The starting design was an antibody Fv set against a hemerythrin-like domain-containing protein from Magnetovibrio, on a largely helical face of that target.

Target sequence: MAHEELEWSDKFSTDIVSLDQQHEELIYLSQSLLDTLSDDCAPLPKKQTAFKNLVDHALGHFDYEERIMRNIHYPDYEHHLSEHDDLRKEIGKISESILHGEDVADWKGLVSLVQVWVLRHIVASDTKIREYLRQADMP

Starting design: VH: QVQLQQPGAELVKPGASVKLSCKASGYTFTSYFMNWVKQRPGQGLEWIGNVFPKYGFINYNEKFKNKATLTVDTSSSTAYMQLSSLTSDDSAFYYCVRESDAGFDYWGQGTLVTVSA VL: EIVMTQAAPSVPVTPGESVSISCRSSKSPEPEFLSKNFNWFLQRPGQSPQLLIYRMSNRYSGVPDRFSGSGSETAFTLRTSRVEAEDVGVYYCMQPGVYQDTFGSGTKLELK

The predicted pose of the binder on its target:
Amino acid sequence: MAHEELEWSDKFSTDIVSLDQQHEELIYLSQSLLDTLSDDCAPLPKKQTAFKNLVDHALGHFDYEERIMRNIHYPDYEHHLSEHDDLRKEIGKISESILHGEDVADWKGLVSLVQVWVLRHIVASDTKIREYLRQADMP
Amino acid sequence: QVQLQQPGAELVKPGASVKLSCKASGYTFTSYFMNWVKQRPGQGLEWIGNVFPKYGFINYNEKFKNKATLTVDTSSSTAYMQLSSLTSDDSAFYYCVRESDAGFDYWGQGTLVTVSA
Amino acid sequence: EIVMTQAAPSVPVTPGESVSISCRSSKSPEPEFLSKNFNWFLQRPGQSPQLLIYRMSNRYSGVPDRFSGSGSETAFTLRTSRVEAEDVGVYYCMQPGVYQDTFGSGTKLELK
Repeated sequence: MAHEELEWSDKFSTDIVSLDQQHEELIYLSQSLLDTLSDDCAPLPKKQTAFKNLVDHALGHFDYEERIMRNIHYPDYEHHLSEHDDLRKEIGKISESILHGEDVADWKGLVSLVQVWVLRHIVASDTKIREYLRQADMP
Repeated sequence: QVQLQQPGAELVKPGASVKLSCKASGYTFTSYFMNWVKQRPGQGLEWIGNVFPKYGFINYNEKFKNKATLTVDTSSSTAYMQLSSLTSDDSAFYYCVRESDAGFDYWGQGTLVTVSA
Repeated sequence: EIVMTQAAPSVPVTPGESVSISCRSSKSPEPEFLSKNFNWFLQRPGQSPQLLIYRMSNRYSGVPDRFSGSGSETAFTLRTSRVEAEDVGVYYCMQPGVYQDTFGSGTKLELK
């Protein structure tokens, strides 16, 4: 998982189309950032734009998902929020380094953030929302 | 081409009930919260409540908990709000509003409810 | 309970003028993450409201770039840099809450 290319699969669905669309976009933006970082000739502004696009969508996704979880009365909401807050903190640390024109070394930290923390969160934690919804739907 | 289609007006008597409809098209109805908002003529906006159509999760503003009842018919992609025990204070425009990650992004044109003796 | 106050009920403007519209919440929403979901709407005469700004500073699709949003904690501002005739209407702020979304009182933008 940490070093594998992640492609969208129906097994990762939350059963909420609007969340799934955000997850698909996050996977696309993650791959776009990784492609940009692997191009030794890519200029710094292009790398910074790819990073900003991914971060803006990830933060927006966390906000929307938290609102959804509260409105469906998701029982594991507090734990899920804690995972989002940890990710927000790590994104903040890397954003400070990257957007102030810092060196290439911080880009490896960014890869780790994208591949391990953001995408793994989608696969492992967000899919549990589907499990809750399917139990709530049972008579 | 998201559309939320509402009847233009309803004329009702005090003490009666009315059931307002909102027919959705151009998106997956069951996968987005539908919200309802009240606006008295010439006045501001009040959030009434929402529903998640696929699973029937419903949330109400406490002020409207005993006034409004939200339901859906997923087979017709239609949301409903029933207003009970109508008084002149219930005379208002009532909007259905889709909620996405951008917030309240698509609004119906509103139904003007007039409560008249 | 959060109360959203727009202190100016009406702002007269001349076309081409820059204008700011203010909104204040009575307290920060909880949890803290909801403070970034602040929205602005425009209701033109005879129309339903339309979304202008979401998540504090993001312009919704089709909204002219003369509109911008900013703010922090409990004070929020919508700015339009060159008012046009089509900008006439009532502007509402909205702050998301837990099981209760709260709209501001509205600020009417009028041509002089």

Numbering runs sequentially along each chain. Every structure and binding outcome here was computed, and nothing was measured.

Heavy-chain Phe33, Phe52, Tyr55 and Phe57 covered a mostly hydrophobic target patch that included Ile16, Ile68, Ile72, Tyr132 and Leu133. Heavy-chain Asn50 and Asn59 hydrogen-bonded to target Asn71, while heavy-chain Glu99 and light-chain Asp101 formed salt bridges with target Arg67.

The first trial combined heavy-chain F52H with light-chain F33P, and according to the prediction it bound about as well as the starting design. In CDR-H2, Phe52 had packed against target Ile16, which the more polar histidine only grazed. In CDR-L1, Phe33 had rested on target Leu81, whereas proline met Arg88. Neither replacement was kept.

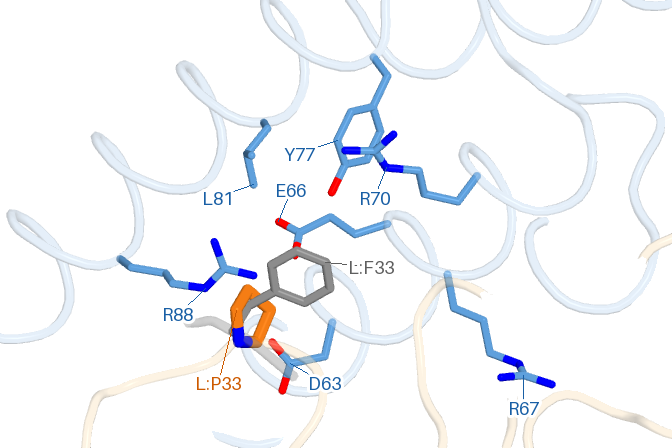
Light-chain F33P near target Leu81 and Arg88, with the old side chain in gray, the new one in orange and target residues in blue. Dashes in these pictures mark polar contacts in a single prediction; the description keeps to bonds found in a majority of the models.

With heavy-chain K54G, predicted engagement with the target faded sharply. This CDR-H2 lysine had only brushed target Asp15, yet the variant could not be placed reliably. Glycine may have removed a useful charge attraction or loosened the loop, but so faint a contact does not explain the size of the loss.

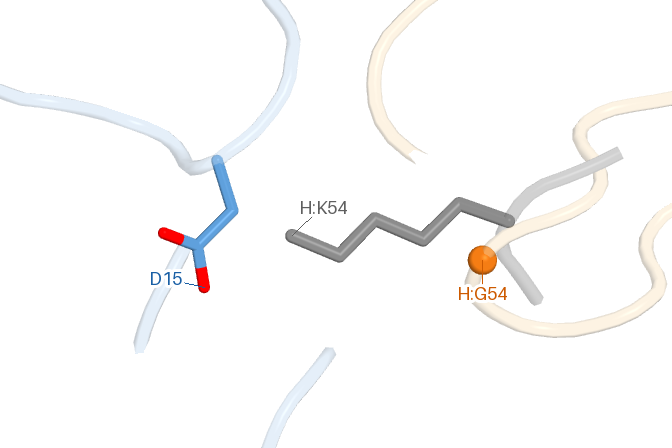
Heavy-chain K54G beside target Asp15.

Light-chain N37I was likely detrimental to binding, relative to the starting design. Asn37, in CDR-L1, had lain at the edge of target Asp63, and isoleucine left the binding arrangement uncertain. A branched hydrocarbon may be a poor fit for these charged surroundings.

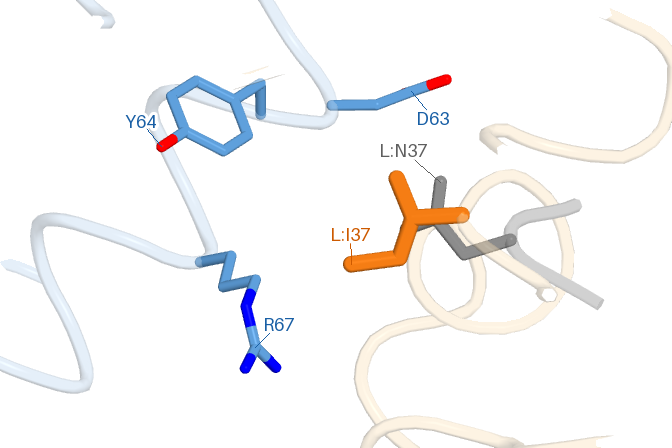
Light-chain N37I near target Asp63, Tyr64 and Arg67.

Following heavy-chain E99K with light-chain N37T, the modelled complex showed greatly impaired binding. Glu99, in CDR-H3, had paired with target Arg67, and Asn37 had scarcely reached target Asp63. No dependable structure emerged. Lysine would turn the attraction to Arg67 into repulsion, although threonine may also have contributed.

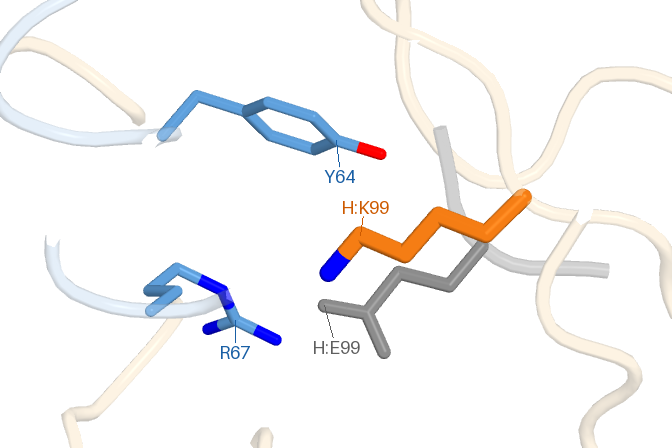
Heavy-chain E99K near target Tyr64 and Arg67.

I read heavy-chain F57L/S100G as a large loss for predicted binding. Phe57, in CDR-H2, had spanned target Ile72, Tyr132 and Leu133, while Ser100, in CDR-H3, had just touched target Tyr64. The variant found no convincing position. Leucine offers less surface than a ring and glycine adds flexibility, so either could have been responsible.

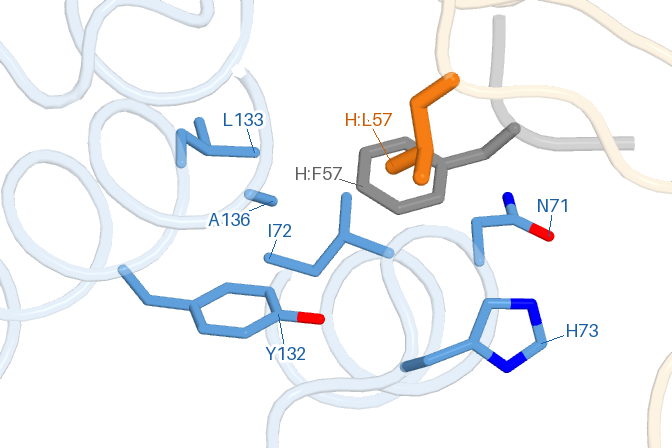
Heavy-chain F57L near target Ile72, Tyr132 and Leu133.

Heavy-chain F57S was predicted to bind far worse than the starting design, and its placement was again unreliable. This trial isolated position 57. A small, polar serine presumably could not cover the hydrophobic surface that phenylalanine had buried on target Ile72, Tyr132 and Leu133.

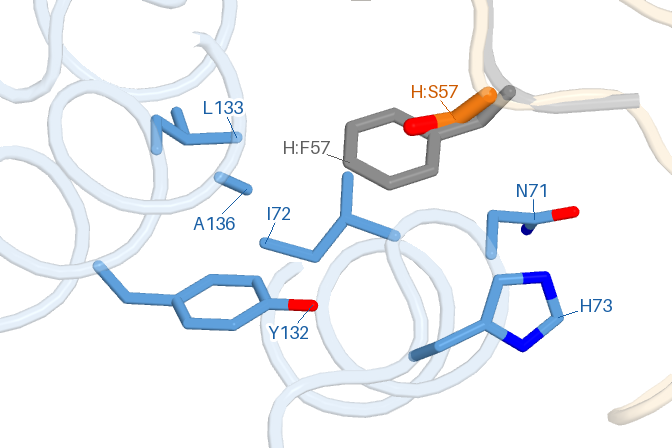
Heavy-chain F57S near target Ile72, Tyr132 and Leu133.

For heavy-chain F33W/F57L, engagement likely weakened. In CDR-H1, tryptophan kept the contacts of Phe33 with target Ile68, Asn71 and Ile72, but Leu57 retained only Ile72. The binder shifted, gaining contacts such as a salt bridge from heavy-chain Lys54 to target Asp15, while losing hydrogen bonds from heavy-chain Tyr32 and Asn50 to target Gln21 and Asn71, respectively. Reduced coverage at position 57 fits the result, though the bulkier tryptophan may share the blame.

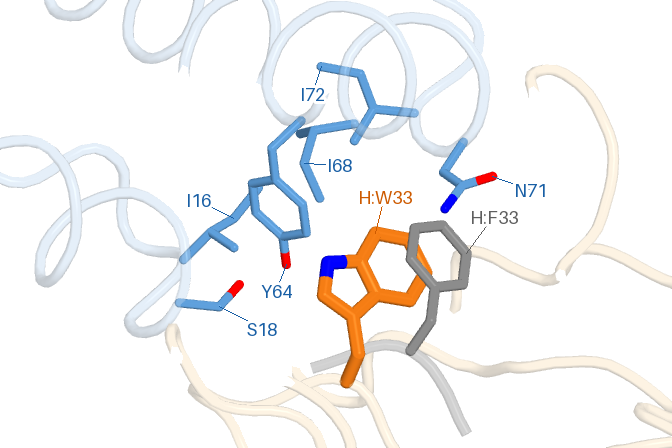
Heavy-chain F33W near target Ile68, Asn71 and Ile72.

Heavy-chain E99D was likely neutral for binding and was not kept. Aspartate preserved the salt bridge to target Arg67 but lost glutamate's packing against it, and a few contacts appeared elsewhere. The charge seemed to matter more than the side chain's length.

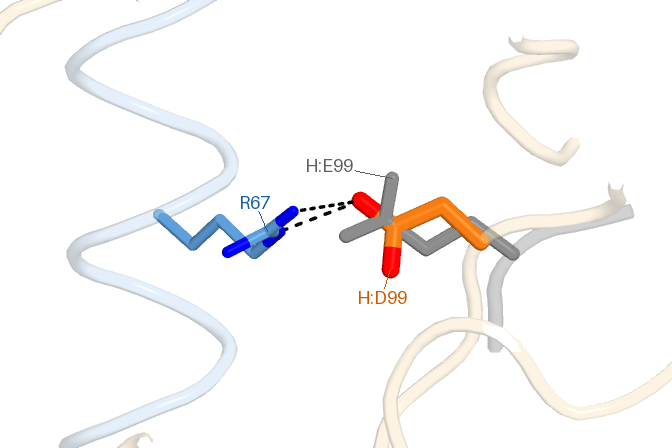
Heavy-chain E99D beside target Arg67.

After heavy-chain N59D/D101S, computed binding was severely impaired, with no trustworthy placement. Asn59, in CDR-H2, had hydrogen-bonded to target Asn71, including its backbone, and to His73. Asp101, in CDR-H3, had hydrogen-bonded to target Gln22 and packed against Gln22 and Tyr64. Aspartate lacks asparagine's side-chain donor and serine is shorter and uncharged, so both sets of contacts may have suffered.

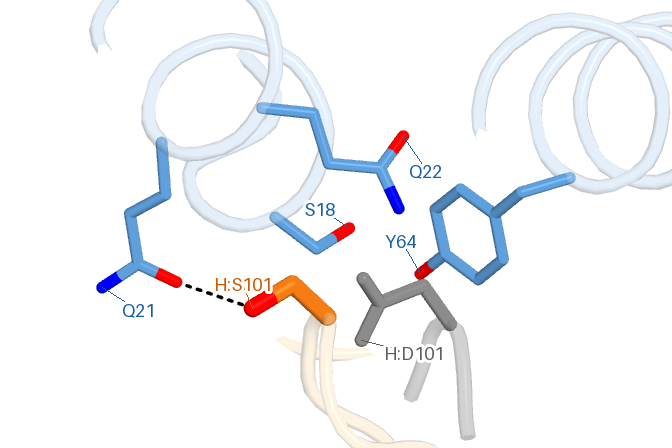
Heavy-chain D101S near target Gln22 and Tyr64.

The way I see it, heavy-chain K54H was a loss for predicted binding. Lysine's slight contact with target Asp15 gave way to an unresolved arrangement. Histidine is mostly uncharged at neutral pH, so both this result and the glycine result fit the idea that a positive charge helps here.

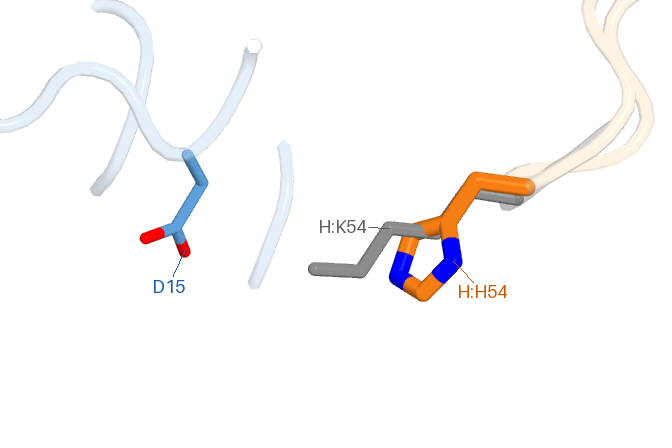
Heavy-chain K54H beside target Asp15.

According to the prediction, heavy-chain S31D bound better than the starting design. Both serine and aspartate at this CDR-H1 position packed against target Val17, and heavy-chain Tyr32 actually lost its hydrogen bond to target Gln21. The contacts do not explain the gain. This variant became the best design so far, and later trials carried Asp31.

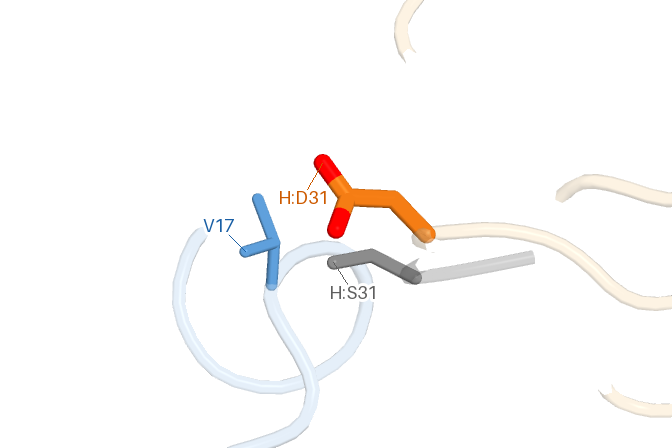
Heavy-chain S31D beside target Val17.

With heavy-chain Y55E/F57L, engagement likely fell far below that of the best design so far. Tyr55, in CDR-H2, had lain against target Leu133 and Asp137, next to the patch under Phe57. The variant could not be positioned with confidence. Removing both rings probably stripped away hydrophobic packing, and glutamate may also have repelled Asp137.

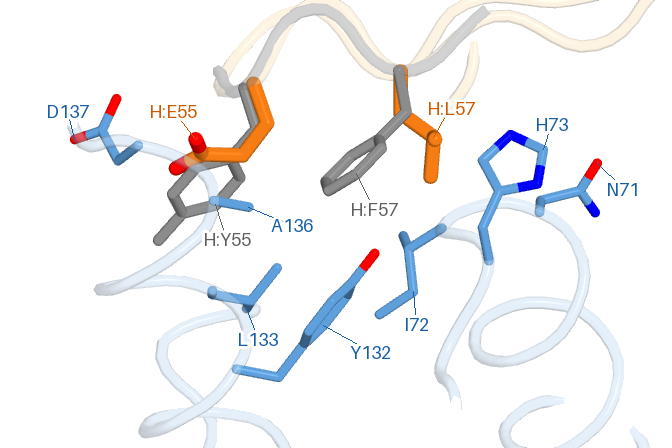
Heavy-chain Y55E/F57L, laid onto the earlier design's pose, near target Ile72, Tyr132, Leu133 and Asp137.

Light-chain E30R was likely beneficial for binding, relative to the best design so far. Glu30, in CDR-L1, had made no lasting contact, whereas arginine packed against target Leu81 and formed a salt bridge with Asp85. Light-chain Lys36 also paired with target Asp56, and light-chain Phe33 and Asn37 gained contacts with target Lys89 and Asp63, respectively. These gains apparently outweighed the nearby like charge of target Arg88 and a lost hydrogen bond from heavy-chain Asp101 to target Gln22. Arg30 was carried forward.

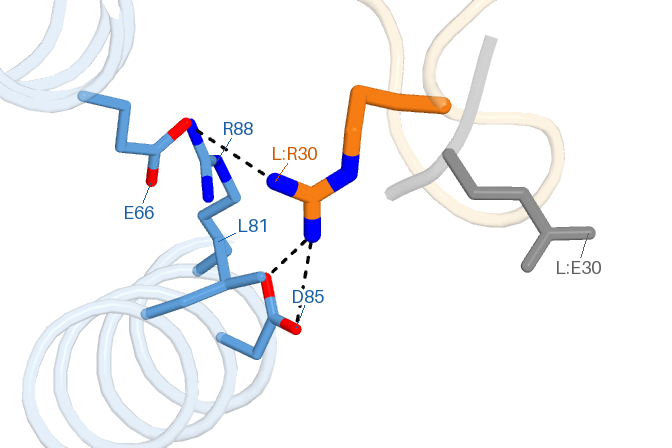
Light-chain E30R among target Glu66, Leu81, Asp85 and Arg88.

Following heavy-chain E99D with light-chain N37D, the modelled complex showed improved binding. Asp99 maintained the salt bridge to target Arg67. Asn37 had packed against target Asp63 and made a backbone hydrogen bond to it; Asp37 kept the packing and added a salt bridge to Arg67. The heavy-chain Ser100 backbone also bonded to Arg67, while light-chain Phe33 lost some packing. The earlier neutral result for E99D points toward Asp37, but that was on a different background, and N37D was never tried alone. Both replacements entered the best design so far.

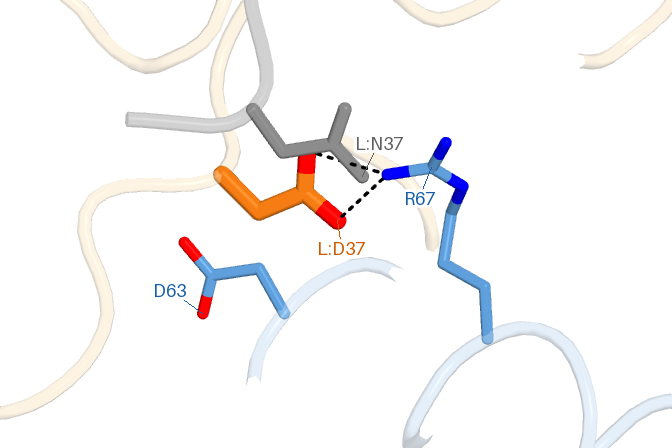
Light-chain N37D between target Asp63 and Arg67.

I take light-chain Y99L to be a non-event for predicted binding. By then this CDR-L3 tyrosine had no persistent target contact. Leucine reached target His73, but light-chain Leu34 lost its contacts with target Asp85, Arg88 and Lys89, perhaps offsetting the addition. Tyrosine stayed.

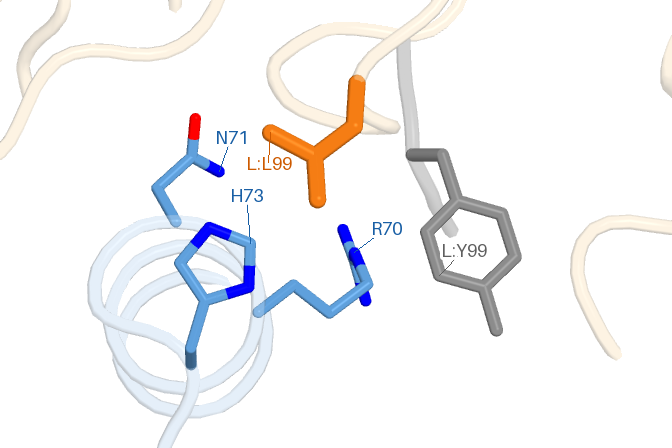
Light-chain Y99L near target Arg70, Asn71 and His73.

Light-chain E32R was predicted to bind much like the best design so far and was not kept. Glu32, in CDR-L1, had skimmed target Lys89, and arginine found no stable partner, although heavy-chain Asn59 gained a hydrogen bond to target Asn71. Reversing a charge seemed to matter little where neither residue engaged firmly.

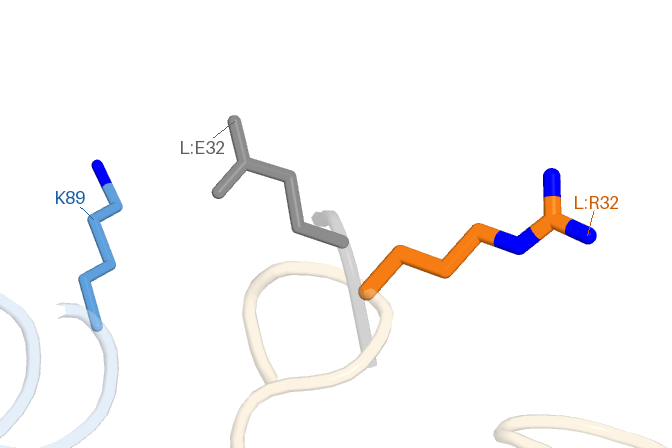
Light-chain E32R near target Lys89.

With light-chain L34Y, engagement likely remained steady. Leu34, in CDR-L1, had packed against target Asp85 and Lys89 and made a backbone hydrogen bond with Arg88. Tyrosine only packed against Arg88, while light-chain Lys36 and Tyr99 picked up contacts with target Asp63 and His73, respectively. The exchange may have been roughly even, and leucine stayed.

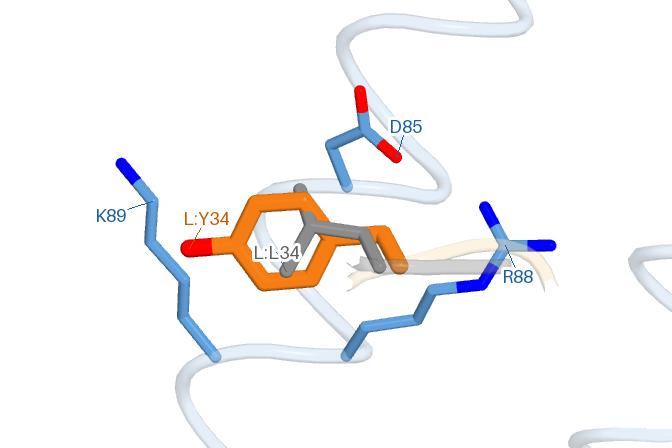
Light-chain L34Y near target Asp85, Arg88 and Lys89.

The overall best design carried heavy-chain S31D/E99D and light-chain E30R/N37D. It was predicted to bind far better than the start, with a confidently modelled interface.

Final design: VH: QVQLQQPGAELVKPGASVKLSCKASGYTFTDYFMNWVKQRPGQGLEWIGNVFPKYGFINYNEKFKNKATLTVDTSSSTAYMQLSSLTSDDSAFYYCVRDSDAGFDYWGQGTLVTVSA VL: EIVMTQAAPSVPVTPGESVSISCRSSKSPRPEFLSKDFNWFLQRPGQSPQLLIYRMSNRYSGVPDRFSGSGSETAFTLRTSRVEAEDVGVYYCMQPGVYQDTFGSGTKLELK

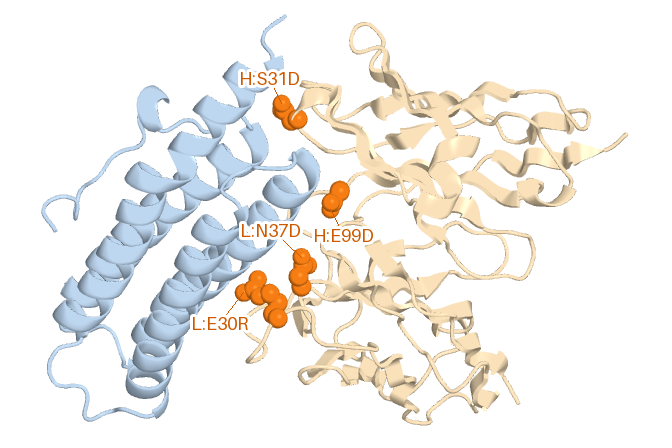
The whole final complex, with the target in pale blue, the binder in pale orange and side chains that differ from the start as orange spheres.

The predictions favored a hydrophobic heavy-chain core bordered by well-matched charges. Heavy-chain Phe57 covered target Ile72, Tyr132, Leu133 and Ala136, flanked by Phe33 and Tyr55, and every variant that shrank position 57 fared worse. Heavy-chain Asn50 and Asn59 supplied hydrogen bonds to target Asn71. Target Arg67 was best served by acidic side chains at heavy-chain 99 and light-chain 37. Light-chain 30 favored arginine, which in the final model bridged to target Glu66 and Asp85. The heavy chain also favored lysine at 54, near target Asp15, and aspartate at 31, for unclear reasons.

Light-chain 32, 34 and 99 tolerated the replacements tried. The predictions argued against a small or polar residue at heavy-chain 57, an uncharged one at heavy-chain 54 and a hydrophobic one at light-chain 37. Less certainly, because these changes came in pairs, they also discouraged a positive charge facing target Arg67, an acid at heavy-chain 55, and disturbing heavy-chain Asn59 and Asp101 together.